Side-chain swaps in a minibinder against Pseudomonas QslA

The target, a LasR-specific antiactivator QslA domain-containing protein from Pseudomonas, or possibly one domain of it: MTRNHHHPGGAVPADGYLGEIPPADRQPGLALLWPAPVQPALDSGVREAERWLRAAPQGYLWTLFVYARQEQSSDLLRTAFEVGFLTRLQQGVGQMPLDGLAYRF

The starting design, an 82-residue minibinder: RRIIDADDLVPPMRIVVRAFMEVHEELIKRGRDRDEDRDEDEDSEIIRLIREAIRELREKFGEDEIPEPFRQILLLMVRFIQ

A model of the two together, with the target as the first chain:
């Protein structure tokens, strides 16, 4: 424990905990305020989406999502997992102009 | 500074999550009921579920900065229906 490197012990605002998703695939990251600490669940969602993206994106995306999501132990952590997963997925394909195809729903 | 309240993401995100769950359930049903009626195209049902989610997202949240990434994910699902 060093005196000059004591943790910046400033209070995290009582109504907000920062959860971050780093930049990836040349897309910006995301910073979110949460009612409780959720960073491990965010990271888990990011990791599972990266797993699908690296495995040559083919079917089973939704099955991977559902099964990995079930491992989270609370509604809040499941929500954070969902955010991490979906954000990382969007980063991997977010520059694709899918609206320009012959589809308009 | 791009710090977003998570509560602003959750409502449009739930539409995408529900679409993932519904597509997953259709895929499970397909695997269990291989001998059941084959007149209905299961890819058509999956496309219908995704189309309805896109419509709901647009109707409830418009084309704002926050819901657009979720719309892109739903379009990704259409692309990777196999």
């Amino acid at each position: 424990m060093t005196r000059n490197h004591h943790h910046p012990g400033g209070a995290v605002p009582a109504d907000g905990y920062l959860g971050e998703i780093p930049p990836a695939d040349r897309q910006p990251g995301l910073a979110l305020l949460w009612p409780a600490p959720v960073q491990p669940a965010l990271d888990s969602g990011v990791r599972e989406a990266e797993r699908w993206l690296r495995a040559a994106p083919q079917g089973y995306l939704w099955t991977l999502f559902v099964y990995a999501r079930q491992e989270q132990s609370s509604d809040l952590l499941r929500t954070a997992f969902e955010v991490g997963f979906l954000t990382r997925l969007q980063q991997g394909v977010g520059q694709m102009p899918l609206d320009g195809l012959a589809y308009r729903f | 500074r791009r710090i977003i309240d998570a509560d602003d993401l959750v409502p449009p995100m739930r539409i995408v999550v529900r679409a993932f769950m519904e597509v997953h359930e259709e895929l499970i049903k397909r695997g269990r009921d291989r001998d059941e009626d084959r007149d209905e195209d299961e890819d058509s049902e999956i496309i219908r579920l995704i189309r309805e989610a896109i419509r709901e997202l647009r109707e409830k949240f418009g084309e704002d900065e926050i819901p657009e990434p979720f719309r892109q994910i739903l379009l990704l699902m259409v692309r990777f229906i196999q």

The site is largely hydrophobic. Binder helix 1 lies across target Trp62, Phe65, Val66 and Leu86, helix 2 meets target Phe105, and helix 3 reaches target Trp52, Gln90 and Leu98. The binder's N-terminal loop hydrogen-bonds to the target strand around Ala31. All structures and outcomes here are computed, so each verdict rests on a predicted interface rather than an experiment.

1. Problem: What happens when the starting binder takes L9K, V16A, F70W and L76F? Solution: Computed binding drops sharply, and the variant cannot be placed reliably. Binder Leu9, Val16 and Leu76 originally meet hydrophobic target residues, including Leu32, Leu86 and Leu89 respectively. Adding charge and changing sizes may spoil that fit. The starting design remains the current lead.

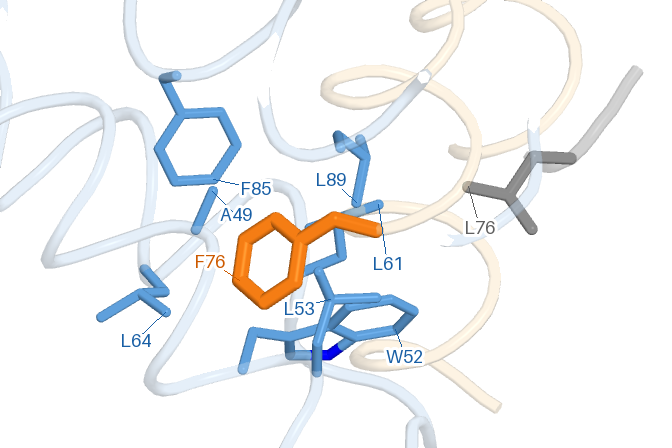
L76F laid onto the starting pose near target Trp52, Leu61 and Leu89, with the old side chain gray, the new one orange and target residues blue. Throughout, dashed lines are the polar contacts of just the one model drawn; the discussion ignores those that don't recur across predictions.

2. Problem: How do R71E, I73Y and R79A fare? Solution: The variant comes out far behind in the prediction. Binder Tyr73 keeps target Leu86 and trades Gln90 for a hydrogen bond to Thr87, while binder Ala79 loses the arginine's packing against target Met96 and Leu98. The new bond apparently cannot repay the lost packing.

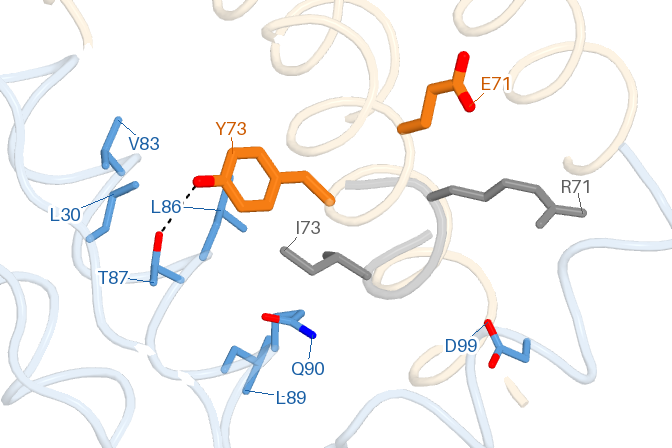
I73Y and R71E, with target Leu86, Thr87 and Gln90.

3. Problem: What follows from L9A, F20M, M21R and L75G? Solution: They are expected to reduce affinity greatly. Binder Ala9 only grazes target Leu32, and binder Met20 lacks the phenylalanine's contact with target Leu86. Binder Arg21 replaces methionine packing with a positive charge beside target Arg69, which probably repels it.

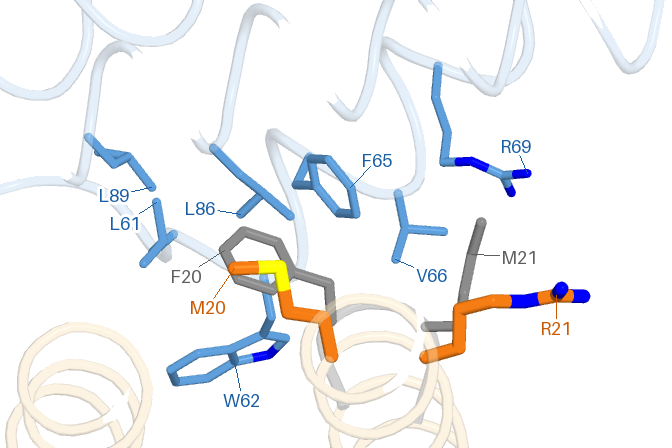
F20M and M21R, with target Trp62, Phe65, Arg69 and Leu86.

4. Problem: And I3F, I4L and F70V? Solution: This is a much poorer predicted binder, and its pose shifts. Binder position 3 lets go of target Leu18, Ala31 and Leu33. Binder Leu4 keeps the backbone bond to target Leu33 but loses that to Ala31. Beta-branched residues such as isoleucine favor extended backbones, which may help this pairing.

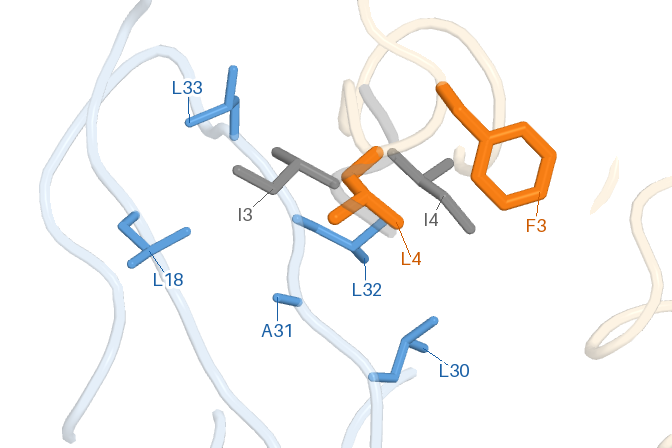
I4L and I3F, with target Leu18, Ala31, Leu32 and Leu33.

5. Problem: Where do R2Y, R58F and Q72Y leave the design? Solution: Far behind the current lead in the prediction. Binder position 72 loses its hydrogen bond to target Gln90, and binder position 58 its faint contact with target Phe105. The missing bond may matter, but these modest changes hardly explain so large a drop.

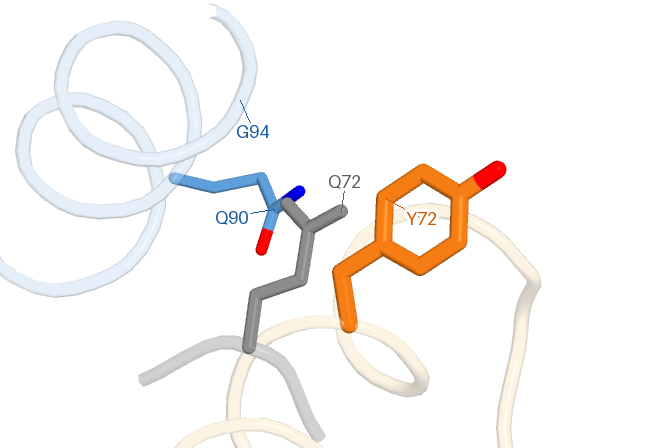
Q72Y, with target Gln90 and Gly94.

6. Problem: What do M13Y, R14Q, V17H and H24A do in helix 1? Solution: They are predicted to diminish binding severely, leaving no dependable model of the complex. In the current lead, binder Met13 and Val17 sit against target Glu82 and its hydrophobic neighbors, while binder His24 hydrogen-bonds to target Thr63. The new rings may crowd the interface, and alanine cannot supply that bond.

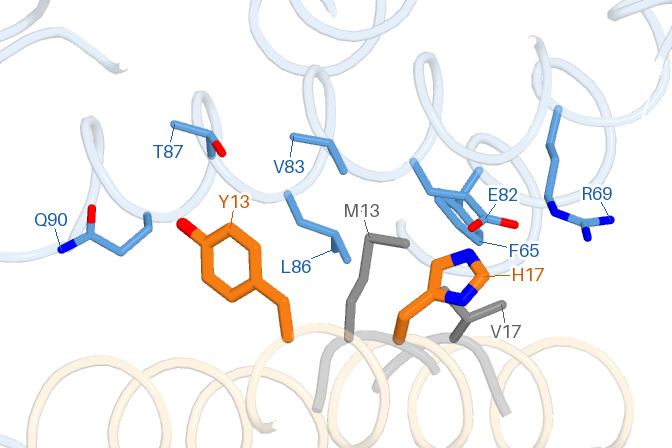
M13Y and V17H laid onto the starting pose, with target Phe65, Glu82 and Leu86.

7. Problem: How does a variant with R2W, D5V, F20I and H24S compare? Solution: Computed binding goes down steeply. Binder Ile20 retains target Trp62 and Phe65 but misses Leu61 and Leu86. Binder Ser24 bonds to the backbone of target Trp62, giving up Thr63, Val66 and Tyr67. Both side chains seem too small to replace the rings.

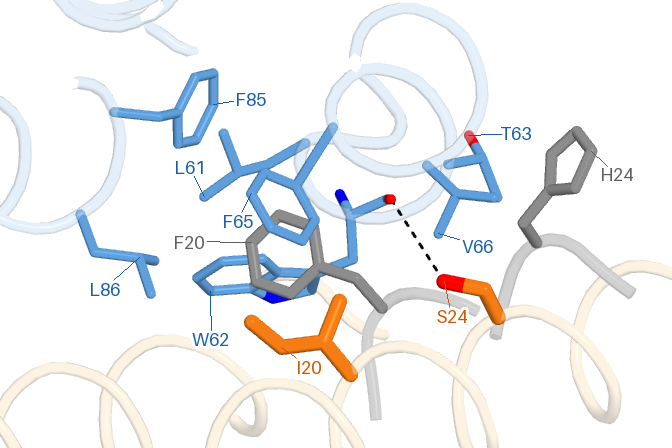
F20I and H24S, with target Leu61, Trp62, Thr63 and Phe65.

8. Problem: What about D5N, V23A, E26I and E42L? Solution: The variant comes out ahead in the prediction. Binder Ala23 rests against target Trp62 as valine does, binder Asn5 still skims target Leu33, and binder Leu42 now brushes target Tyr60. Binder position 26 makes no lasting contact either way. These contacts do not explain the gain, though shedding negative charge might contribute. All four swaps carry forward in what is now the current lead.

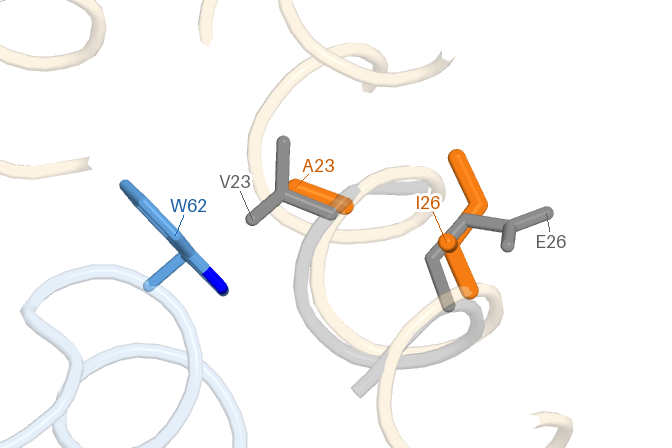
V23A and E26I, with target Trp62.

9. Problem: What comes of adding R2P, I4V and P69A? Solution: They are expected to enhance affinity. Binder Pro2 gains a backbone hydrogen bond to target Ala31. Binder Val4, still beta-branched, keeps target Ala31 and Leu32 and adds Leu30, although the loop's backbone bonds to target Leu33 disappear. Binder Ala69 stays against target Gln90. A better-seated loop is plausible, but no swap is tested alone. This variant becomes the current lead.

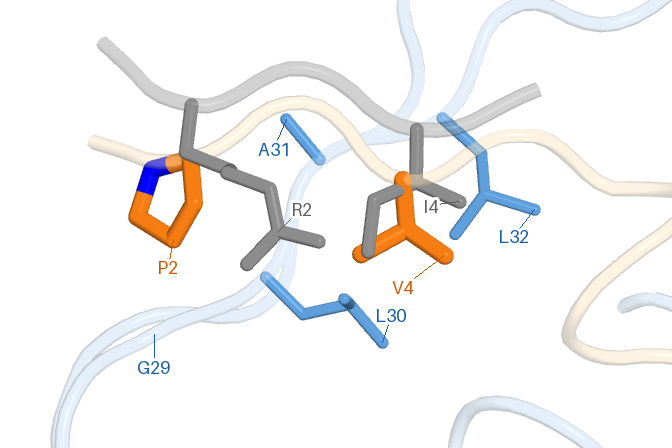
I4V and R2P, with target Leu30, Ala31 and Leu32.

10. Problem: Which way do M13Y, H24D and I81V move the prediction? Solution: Computed binding goes down. Binder Tyr13 trades contact with target Glu82 for a hydrogen bond to Thr87. Binder Asp24 still bonds to target Thr63 but no longer lies against Tyr67, suggesting that histidine offers useful ring surface as well as a hydrogen bond.

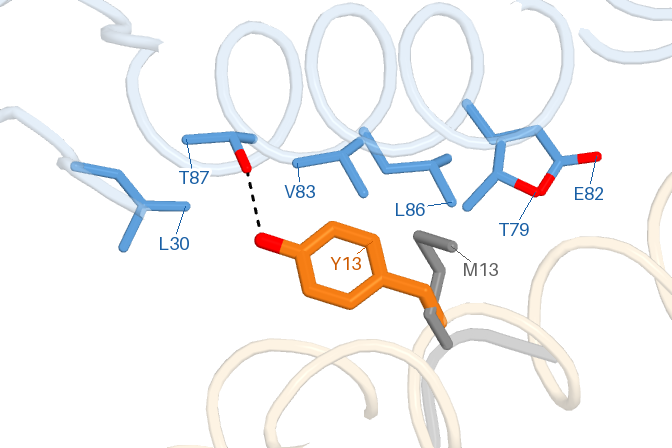
M13Y, with target Glu82, Val83, Leu86 and Thr87.

11. Problem: What is the effect of V17L, I73K and R79S? Solution: The result is a far poorer predicted binder whose placement is uncertain. In the current lead, binder Ile73 covers target Leu86 and Leu89, an unlikely home for lysine's charge. Binder Ser79 is probably too short to reach target Pro97 as arginine does, and binder Leu17 may crowd target Phe65.

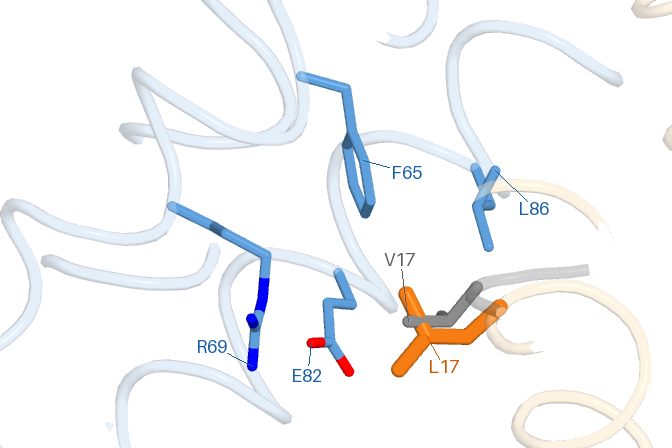
V17L, with target Phe65, Arg69, Glu82 and Leu86.

12. Problem: How do the aromatic swaps M21F, Q72Y and R79F perform? Solution: Predicted binding is about unchanged. Binder Phe21 settles against target Val66 and Arg69. Binder Tyr72 leaves target Val93 for Leu98, Ala102 and a hydrogen bond to Asp99. Binder Phe79 loses the bond to target Pro97's backbone but keeps the packing there and adds target Leu101. Gains and losses may cancel, and Q72Y, also in variant 5, is evidently tolerable in this company. The current lead stays.

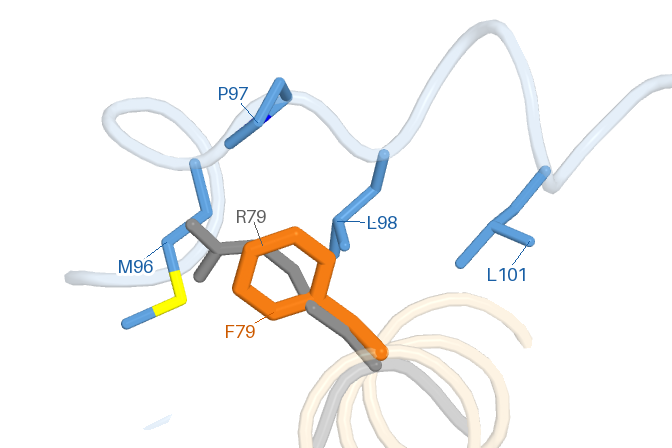
R79F, with target Pro97, Leu98 and Leu101.

13. Problem: What should we expect from R51E, M77Q, R79L and F80Y? Solution: They are predicted to diminish binding. Binder Glu51 releases target Phe105, and binder Leu79 leaves target Pro97 and Leu98 for Leu101. Binder Gln77 brings a polar group against target Leu61 and Trp62. Binder Tyr80 adds hydrogen bonds to the target backbone at Pro57 and Gly59, apparently too little compensation.

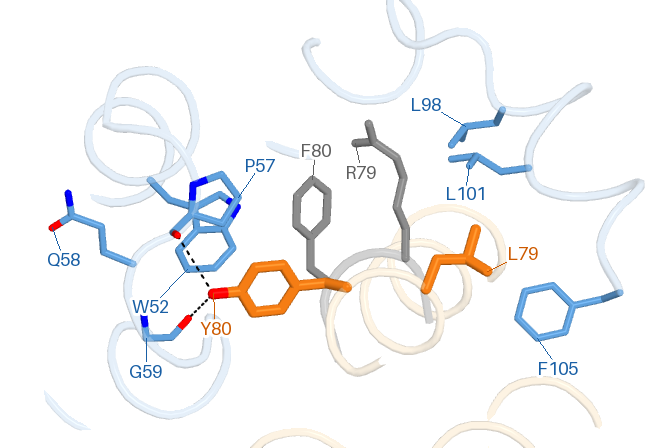
F80Y and R79L, with target Trp52, Pro57, Gly59 and Leu101.

14. Problem: Where does a variant with V17A, A69G, V78L and F80L land? Solution: It comes out behind in the prediction. Binder Ala17 keeps valine's partners, but binder Gly69 scarcely reaches target Gln90 and binder Leu78 loses target Phe105. Binder Leu80 holds target Trp52 while exchanging Pro57 and Met96 for Leu101. Looser packing along helix 3 is a likely cause.

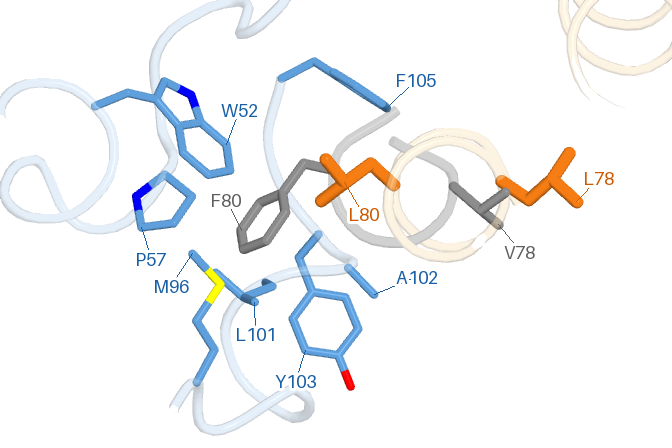
F80L and V78L, with target Trp52, Pro57, Met96 and Phe105.

15. Problem: What do M13F, A23V and L75V bring? Solution: Expected affinity falls a long way. Binder Val23 and Val75 keep target Trp62 and Phe105 respectively, but binder Phe13 loses target Glu82, as tyrosine does. The loop's contacts also change, and binder Arg1 loses its salt bridge to target Glu20. A ring may fit position 13 poorly, though undoing V23A could also count.

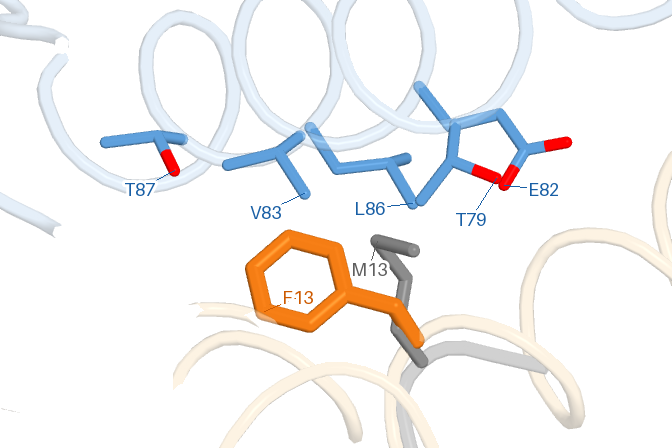
M13F, with target Glu82, Val83 and Leu86.

16. Problem: How do F20A, M21R, I73R and I81L turn out? Solution: The variant falls far behind the current lead in the prediction. Binder Ala20 loses target Leu61 and Leu86, binder Arg73 loses target Leu89, and binder Arg21 again sits near target Arg69. Lost hydrophobic contact and charge repulsion probably combine.

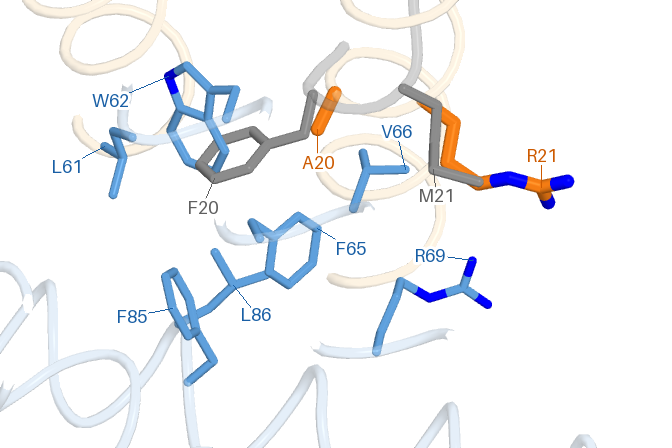
F20A and M21R, with target Leu61, Trp62, Arg69 and Leu86.

The best design overall is variant 9, a far better predicted binder than the start. It carries R2P, I4V, D5N, V23A, E26I, E42L and P69A.

Its sequence: RPIVNADDLVPPMRIVVRAFMEAHEILIKRGRDRDEDRDEDLDSEIIRLIREAIRELREKFGEDEIPEAFRQILLLMVRFIQ

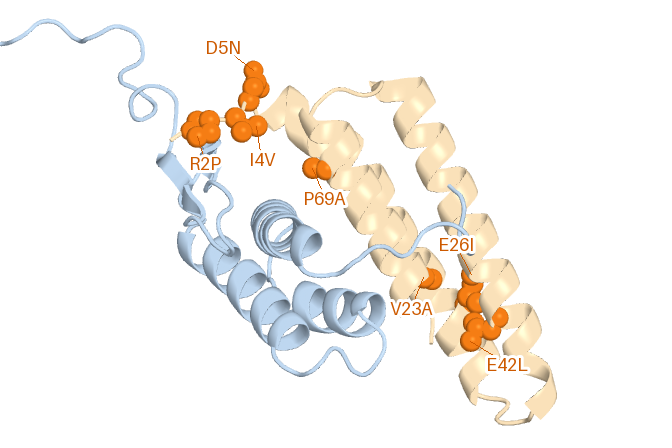
The final complex, with the target pale blue, the binder pale orange and side chains that differ from the start as orange spheres.

What, then, does this target want? The swaps come in groups, so preferences at single positions are inferences. On binder helix 1, the predictions favor flexible Met13 against target Glu82, Val83 and Leu86, and compact Val17 beside target Phe65. They also favor binder Phe20, whose ring spans target Leu61, Trp62, Phe65 and Leu86, and binder His24, which both bonds to target Thr63 and covers Val66 and Tyr67. Alanine suffices at binder position 23.

On binder helix 3, they favor aliphatic Ile73 against target Leu86 and Leu89, Val78 against target Phe105, and aromatic Phe80 against target Trp52. Binder position 79 seems to need enough reach to cover target Pro97 and Leu98, which arginine or phenylalanine provides. In the loop, binder Pro2 followed by beta-branched Ile3 and Val4 suits backbone pairing at target Ala31.

The predictions disfavor variants that put positive charge beside target Arg69 or Leu86, aromatic rings at binder position 13, or smaller side chains at binder positions 20 and 24. Above all, they favor preserving hydrophobic packing, since a new side-chain hydrogen bond repeatedly fails to make up for its loss.